# Molecular recognition of an ABM domain by a nanobody

The target was an ABM domain-containing protein from Actinomycetes, possibly represented here by a single domain.

Target sequence: MSEVIVVATISPKPGEEQAVRDAVLAAIPEVHGEPGCGKYALHEATGDSTDLVMIERWESFEALATHGGAPALTELGKKIRPLLAGPLDVKTFSPVPAGDANKGAI

Starting nanobody (118 residues): EVQLQASGGGLVQPGGSLRLSCAASGITLSGATMSWYRQAPGKQREVVATITGAFFIWYQDSVEGRFTISRDMAKNTVYLQMNSLKPEDTAVYFCNAKDLRSRNINYWGQGTQVTVSS

In silico complex, binder last:
Amino acid sequence: MSEVIVVATISPKPGEEQAVRDAVLAAIPEVHGEPGCGKYALHEATGDSTDLVMIERWESFEALATHGGAPALTELGKKIRPLLAGPLDVKTFSPVPAGDANKGAI
Amino acid sequence: EVQLQASGGGLVQPGGSLRLSCAASGITLSGATMSWYRQAPGKQREVVATITGAFFIWYQDSVEGRFTISRDMAKNTVYLQMNSLKPEDTAVYFCNAKDLRSRNINYWGQGTQVTVSS
Repeated sequence: MSEVIVVATISPKPGEEQAVRDAVLAAIPEVHGEPGCGKYALHEATGDSTDLVMIERWESFEALATHGGAPALTELGKKIRPLLAGPLDVKTFSPVPAGDANKGAI
Repeated sequence: EVQLQASGGGLVQPGGSLRLSCAASGITLSGATMSWYRQAPGKQREVVATITGAFFIWYQDSVEGRFTISRDMAKNTVYLQMNSLKPEDTAVYFCNAKDLRSRNINYWGQGTQVTVSS
């Protein structure tokens, strides 16, 4: 199985941090119901940054591609587009499992 | 080999419109983040618009409401519709594809000149 790990960074404009955070949180339950979603977990940057980071696991690249066109992401994009200081930063990774099955994979 | 061919630039008066096209080969748009960048003389290249997946779109504030990024999957082409053009939009415009399937490799097209002059 060719799982895909995604790290997506969301950068709110100054003063829009809560609105972006709330909109992202509201989308999560629907994303968890999408085919091939193994993980979709929101994180806040520590320190001075207000970036949000979504760490995701998708069963396949095709599942990720389907997510990219799904209603949850479409509606989220409409809500937060004018609130972002820059484009969504999406990076993909292939897992390299090692050691304990739970500790060496996400 | 991945190639991106940008076209559609030209000379236009303020308030006018242009549509830029970026035809892609060697890569499919469904697995990429597609962006338009611009570079004015003496300035750094800056991102103008981005589309990730089918629907996650972002615009730079200076173009929001005037520019629209879109894609045609059948033609494997990304567009930038530019309306209400201003002299400050004068720049060379470049398309970029970030291939999410191939370790996030970025590919750049040749630029197309847009000149907005009264």

The site combined a helical surface running from target Phe61 to Arg81, a loop from Leu84 to Leu88, and a strand carrying Val90 to Thr92, with Lys13 on another loop. The nanobody initially met the helices and the Leu84 loop mainly with CDR2, and the strand with CDR3. Numbering is sequential along each chain rather than by an antibody scheme, and mutations always refer to the binder.

All structures and binding outcomes here were computed, and none was measured. Each step was compared with the baseline, the best design up to that point.

## Step 1: Asn31 and Asp53

Consider asparagine in place of Gly31 and aspartate in place of Gly53: together they hurt predicted binding. Asn31 in CDR1 packed against target Phe61, and Asp53 in CDR2 against target Gly68, where the glycines had made only glancing contact. The added contacts did not explain the loss, and the starting design remained the baseline.

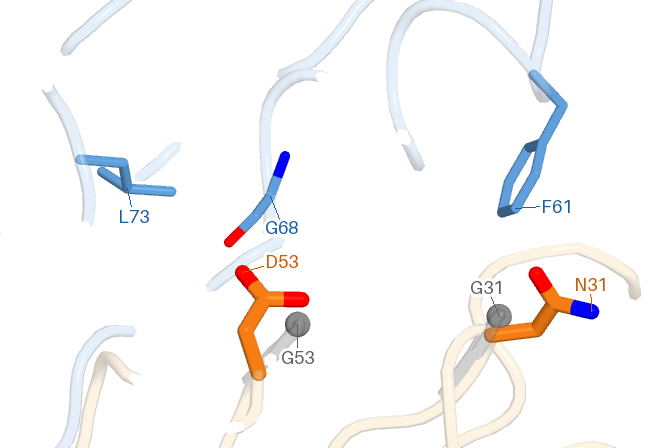
Asn31 and Asp53 near target Phe61, Gly68 and Leu73, with old side chains gray, new ones orange and target residues blue. Only one of the repeated predictions is pictured each time, with dashes for its possible hydrogen bonds; the text follows the consensus of the predictions, so the two can differ.

## Step 2: Lys53 and Glu100

With lysine in place of Gly53 and glutamate in place of Leu100, the binder was predicted to grip far more loosely. No reliable pose emerged, and the pair was dropped. Leu100 in CDR3 had rested on target Phe61 and Val90, a nonpolar surface probably ill suited to a charge.

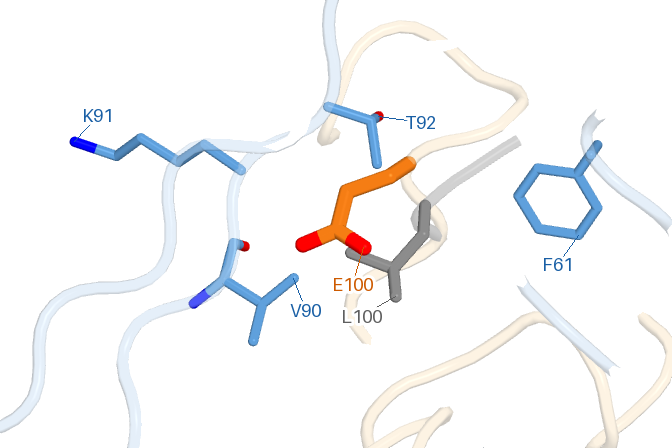
Glu100, overlaid on the earlier pose, beside target Phe61, Val90, Lys91 and Thr92.

## Step 3: Arg30 and Val52

The expectation for arginine in place of Ser30 and valine in place of Thr52 was stronger binding. Ser30 had only brushed target Ala65, whereas Arg30 packed against it and hydrogen-bonded to target Thr66. Thr52 had grazed target Val90; valine, similar in shape but without the hydroxyl, settled against target Leu88. Either could have helped, and both entered the baseline.

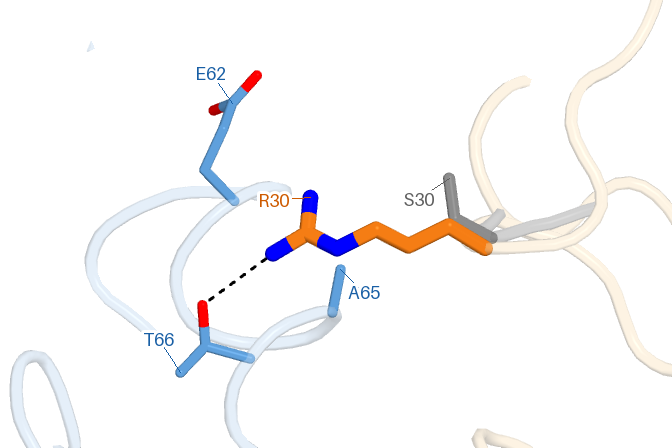
Arg30 beside target Glu62, Ala65 and Thr66.

## Step 4: Gly30, Leu57, Ile59 and Tyr100

Predicted affinity with glycine in place of Arg30, leucine in place of Ile57, isoleucine in place of Tyr59 and tyrosine in place of Leu100 was severely compromised. The mutations removed Arg30's side chain, altered both CDR2 residues lying on target Arg81, and enlarged position 100. Without a trustworthy pose the cause could not be located, and none was kept.

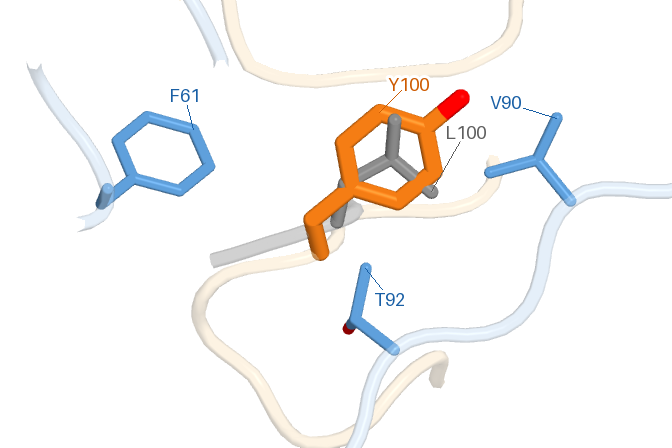
Tyr100 with target Phe61, Val90 and Thr92.

## Step 5: Glu59 and Thr100

Compared with the baseline, the binder carrying glutamate in place of Tyr59 and threonine in place of Leu100 showed a large predicted loss of affinity. Glu59 traded packing on target Arg81 for a salt bridge. Thr100 kept the backbone hydrogen bond to target Thr92 but no longer reached target Phe61 or Val90, and binder Arg30, Val52 and Asn104 also lost contacts. The new ion pair apparently could not compensate, and the variant was discarded.

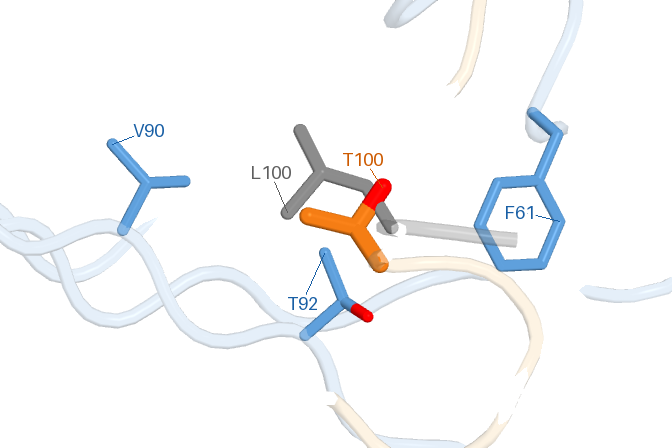
Thr100 with target Phe61, Val90 and Thr92.

## Step 6: Trp31 and Ser100

The variant with tryptophan in place of Gly31 and serine in place of Leu100 was judged far worse in predicted binding. Trp31 gained packing on target Phe61 and Ala65, but Ser100 retained only the backbone bond to target Thr92, and Arg30 lost its hydrogen bond. Leucine's missing nonpolar contact was a plausible cause. The baseline stood.

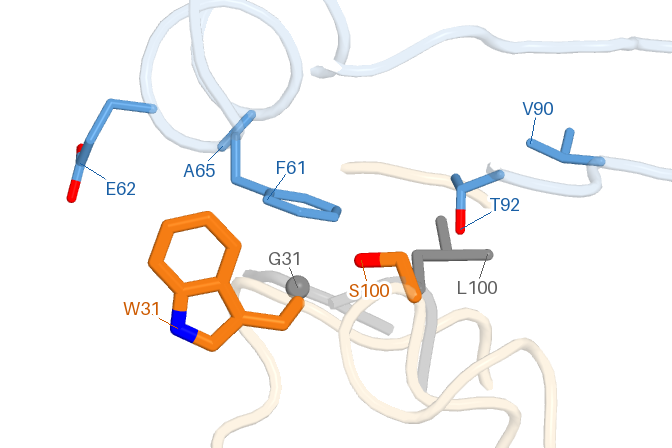
Ser100 and Trp31 among target Phe61, Glu62, Ala65, Val90 and Thr92.

## Step 7: Leu55 and Asp104

Leucine in place of Phe55, with aspartate in place of Asn104, hurt predicted binding. Leu55 packed on target Thr74 as phenylalanine had. Asn104 had packed on target Lys91 and hydrogen-bonded to target Thr92, including its backbone, while Asp104 merely grazed the lysine. Aspartate lacks the amide's hydrogen-bond donor, which may have mattered. Neither mutation was retained.

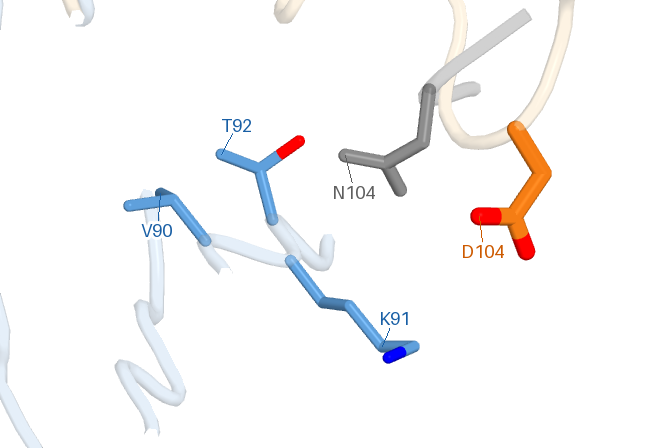
Asp104 beside target Val90, Lys91 and Thr92.

## Step 8: His55 and Ala57

Once histidine stood in place of Phe55 and alanine in place of Ile57, the modelled grip tightened. His55 kept the packing on target Thr74 with a more polar ring. Ala57 largely gave up isoleucine's contact with target Arg81, which now formed a salt bridge with Glu64 of the binder's framework. The smaller side chain may have eased that pairing, although it had also appeared in step 6 with isoleucine present. Both mutations were carried forward.

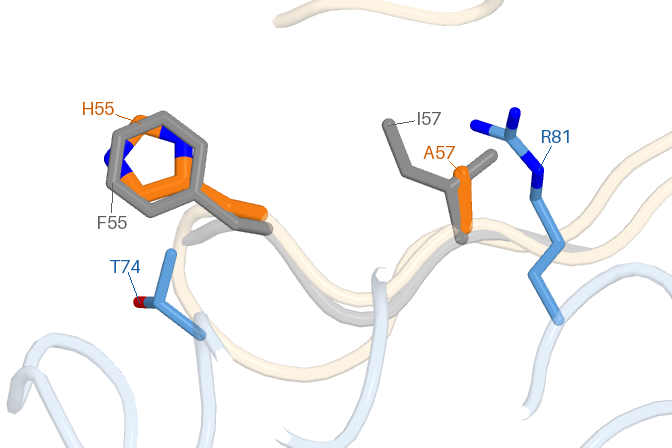
His55 and Ala57 with target Thr74 and Arg81.

## Step 9: Leu56 and Met101

Leucine in place of Phe56 and methionine in place of Arg101 were expected to weaken binding. In CDR2, Phe56 had lain among target Leu73, Leu76, Gly77, Ile80, Leu84 and Leu88. Leucine reached only Leu73, Gly77 and Leu88 of these, and binder Val52 also lost its packing. Met101 preserved arginine's contact with target Phe61, so an underfilled hydrophobic pocket was the likelier explanation. The pair was rejected.

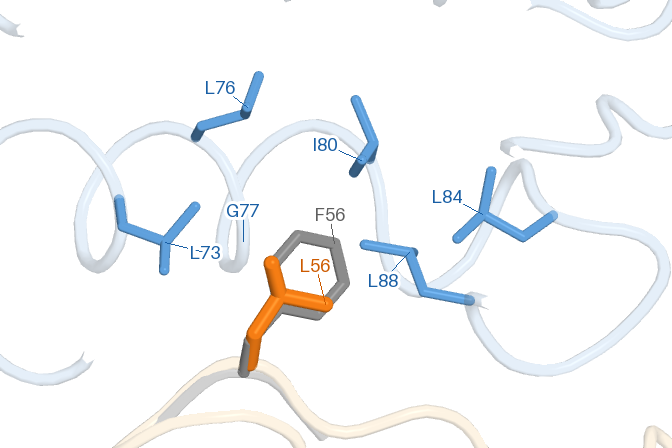
Leu56 among target Leu73, Leu76, Gly77, Ile80, Leu84 and Leu88.

## Step 10: Ile30, Asp31, Asp56 and Phe100

With isoleucine in place of Arg30, aspartate in place of both Gly31 and Phe56, and phenylalanine in place of Leu100, predicted affinity was badly compromised. Asp56 abandoned the pocket's packing, probably because a carboxylate is costly to bury, and neighbouring CDR2 contacts disappeared. Ile30 lost arginine's polar links to target Glu62 and Thr66, Asp31 found no stable partner, and Phe100 kept leucine's contacts. Nothing was carried forward.

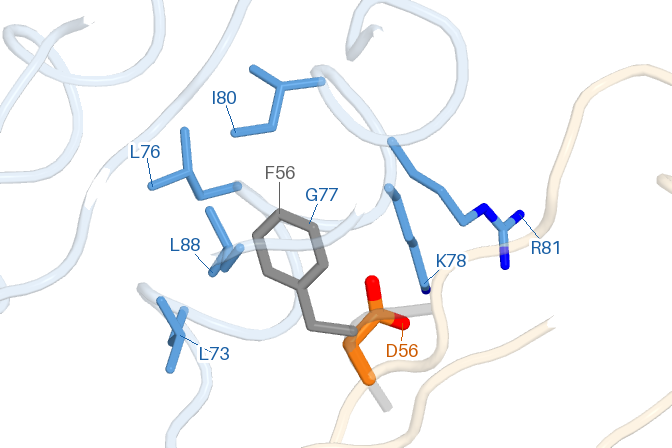
Asp56 with target Leu73, Gly77, Lys78, Ile80 and Arg81.

## Step 11: Glu50, Tyr56, Ser101 and Asp104

Relative to the baseline, glutamate in place of Thr50, tyrosine in place of Phe56, serine in place of Arg101 and aspartate in place of Asn104 brought a large predicted loss of affinity. No dependable pose was found, and the set was dropped. A charge where Thr50 had packed on target Pro87, or a hydroxyl in the hydrophobic pocket, could have contributed, but neither was tested alone.

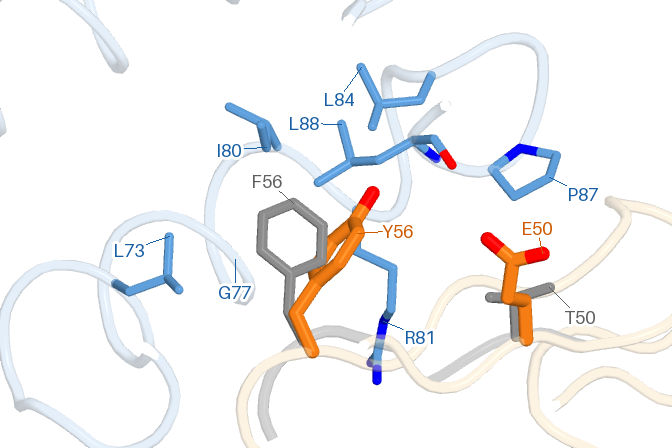
Tyr56 and Glu50 with target Leu73, Ile80, Leu84, Pro87 and Leu88.

## Step 12: Trp30 and Gln53

The variant with tryptophan in place of Arg30 and glutamine in place of Gly53 was computed to bind far worse. Trp30 packed on target Phe61 and Ala65 but gave up arginine's polar contacts. Gln53 pressed on target Gly68, whose backbone hydrogen bond with binder Ala54 was lost, suggesting that the side chain disturbed a close approach of the main chains. The baseline was unchanged.

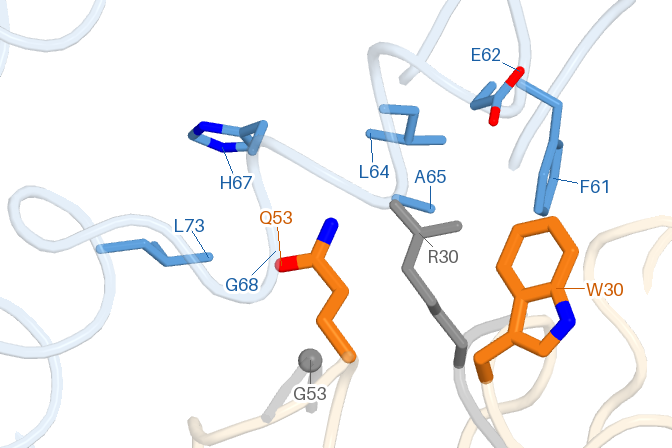
Trp30 and Gln53 with target Phe61, Glu62, Ala65, Gly68 and Leu73.

## Step 13: Lys30, Glu56, Trp100 and His104

Take lysine in place of Arg30, glutamate in place of Phe56, tryptophan in place of Leu100 and histidine in place of Asn104: predicted binding suffered greatly. There was no credible pose to inspect, though a charge aimed at the hydrophobic pocket was again a suspect. All were discarded.

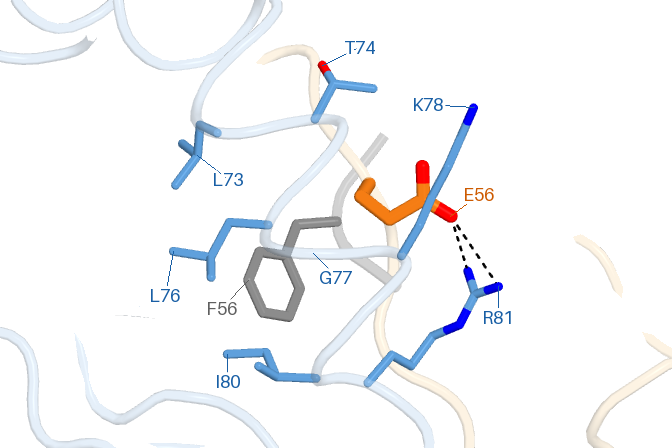
Glu56 with target Leu73, Leu76, Gly77, Ile80 and Arg81.

## Step 14: Asn28, Phe31, Asn55 and Gln98

With asparagine in place of both Thr28 and His55, phenylalanine in place of Gly31 and glutamine in place of Lys98, the binder was predicted to grip more tightly. Phe31 spread across target Phe61, Glu62 and Ala65, where glycine had offered almost nothing, and Asn55 added a hydrogen bond to the packing on target Thr74. Position 28 had no steady contact before or after.

Gln98 surrendered lysine's salt bridge to target Asp89 and its hydrogen bond to the target Val90 backbone. Binder Arg30 also lost its bond to target Thr66, and Leu100 its packing on target Phe61. The gains apparently outweighed these losses, and the whole set joined the baseline.

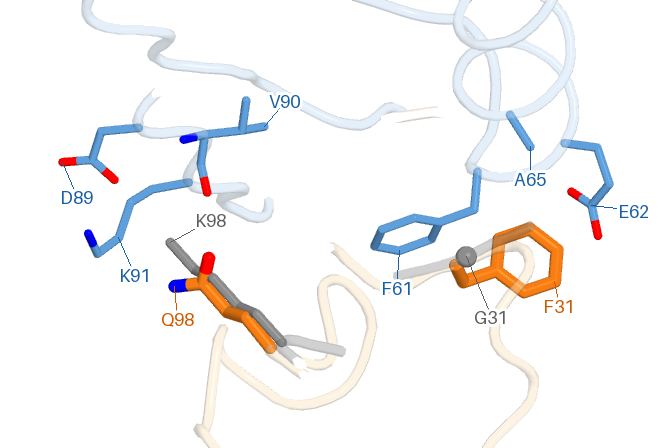
Gln98 and Phe31 with target Phe61, Glu62, Ala65, Asp89, Val90 and Lys91.

## Step 15: Ser53 and Leu104

Serine in place of Gly53 and leucine in place of Asn104 were expected to weaken binding greatly. Leucine could not reproduce the amide's hydrogen bonds to target Thr92 and only skimmed the strand. Ser53 added little contact, while the Ala54 backbone bond to target Gly68 broke again. Neither was kept.

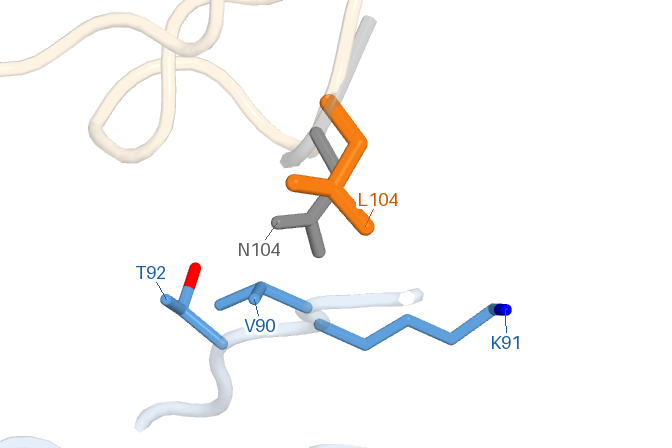
Leu104 beside target Val90, Lys91 and Thr92.

## Step 16: Val31 and Ala53

Predicted affinity with valine in place of Phe31 and alanine in place of Gly53 was heavily compromised. Valine seemed too short to replace the ring, only brushing target Phe61 and Ala65. Ala53 packed on target Gly68, while binder Val52 slipped off target Leu88. The baseline stood.

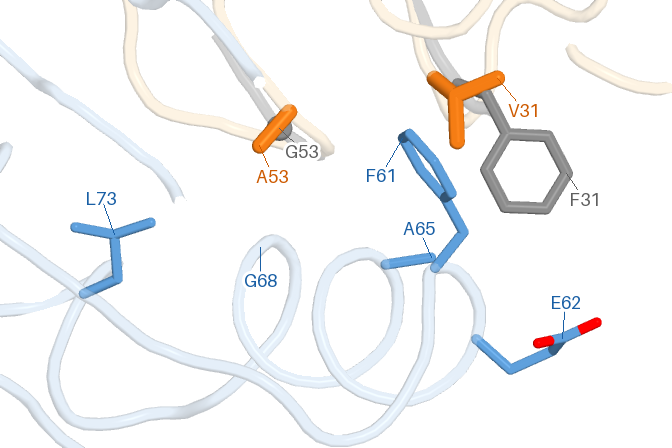
Val31 and Ala53 with target Phe61, Glu62, Ala65, Gly68 and Leu73.

## Step 17: Ile55, Pro57, Trp100 and Leu101

Against the baseline, the binder with isoleucine in place of Asn55, proline in place of Ala57, tryptophan in place of Leu100 and leucine in place of Arg101 showed a predicted loss of affinity. Ile55 left target Thr74 for target Gly68 and Leu73, forfeiting a hydrogen bond, and binder Arg30, Val52 and Ala54 lost contacts. Trp100 additionally reached target Leu64, while positions 57 and 101 kept their contacts. The extra packing was apparently insufficient, and the set was rejected.

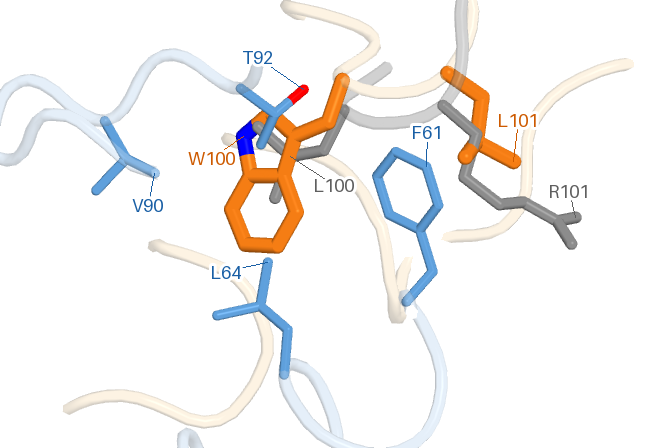
Trp100 and Leu101 with target Phe61, Leu64, Val90 and Thr92.

## Step 18: Phe30 and Val57

The variant with phenylalanine in place of Arg30 and valine in place of Ala57 was judged about equivalent in predicted binding. Phe30 packed on target Ala65, by then arginine's only contact, and Val57 restored packing on target Arg81. With no clear gain, the baseline was retained.

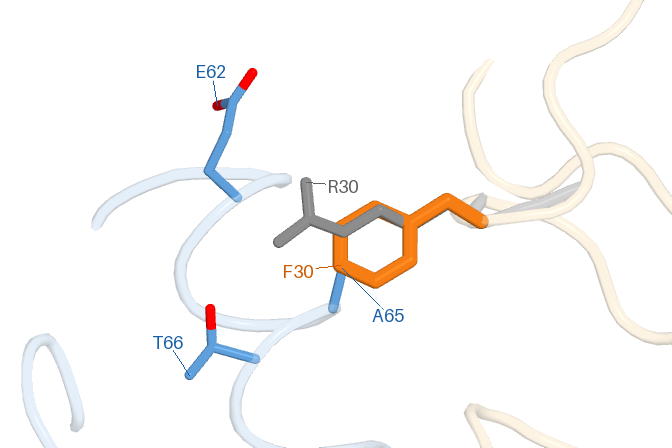
Phe30 beside target Glu62, Ala65 and Thr66.

## Step 19: Asn53 and Gln59

Asparagine in place of Gly53, with glutamine in place of Tyr59, greatly hurt predicted binding. Asn53 packed on target Gly68 and Leu73, but the Ala54 backbone bond was lost, as was the packing of binder Trp58 on target Leu84. Gln59 lacked tyrosine's contact with target Arg81. New hydrogen bonds from binder Asn55 and Gln98 did not rescue the variant, which was dropped.

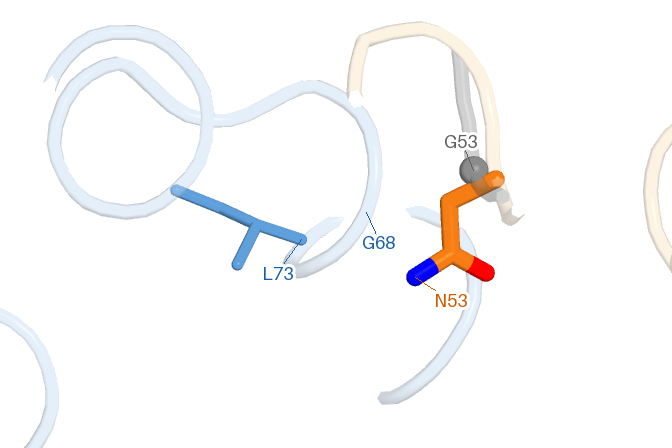
Asn53 beside target Gly68 and Leu73.

## The final design

The best design was that of step 14, with a confidently modelled interface and far stronger predicted binding than the start. It had acquired Asn28, Arg30, Phe31, Val52, Asn55, Ala57 and Gln98.

Final sequence: EVQLQASGGGLVQPGGSLRLSCAASGINLRFATMSWYRQAPGKQREVVATIVGANFAWYQDSVEGRFTISRDMAKNTVYLQMNSLKPEDTAVYFCNAQDLRSRNINYWGQGTQVTVSS

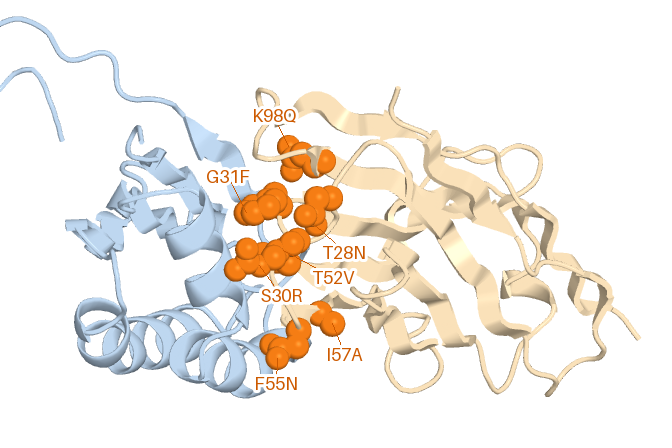
The final complex, with the target pale blue, the binder pale orange and side chains differing from the start as orange spheres.

## What the predictions favored

Every step changed several residues, so these preferences are inferences. In CDR2, the predictions favored phenylalanine at 56 to fill the target's leucine-rich pocket, tyrosine at 59 against target Arg81, valine at 52 against target Leu88, and a hydrogen-bonding asparagine at 55 beside target Thr74. Trp58 on the target's Leu84 loop and the framework salt bridges to target Lys13 and Arg81 completed this face, though their binder residues were never varied.

In CDR3, they favored leucine at 100 and asparagine at 104, both hydrogen-bonded to target Thr92. In CDR1, they favored phenylalanine at 31 over target Phe61 and Ala65. Positions 30 and 57 tolerated some variety, and the salt bridge from 98 appeared dispensable.

The predictions argued against any side chain at 53, where every replacement of glycine accompanied a loss, perhaps for lack of room beside target Gly68. They also disfavored smaller or polar residues at 56, departures from leucine at 100 in either size or polarity, and loss of the ring at 59 or the amide at 104.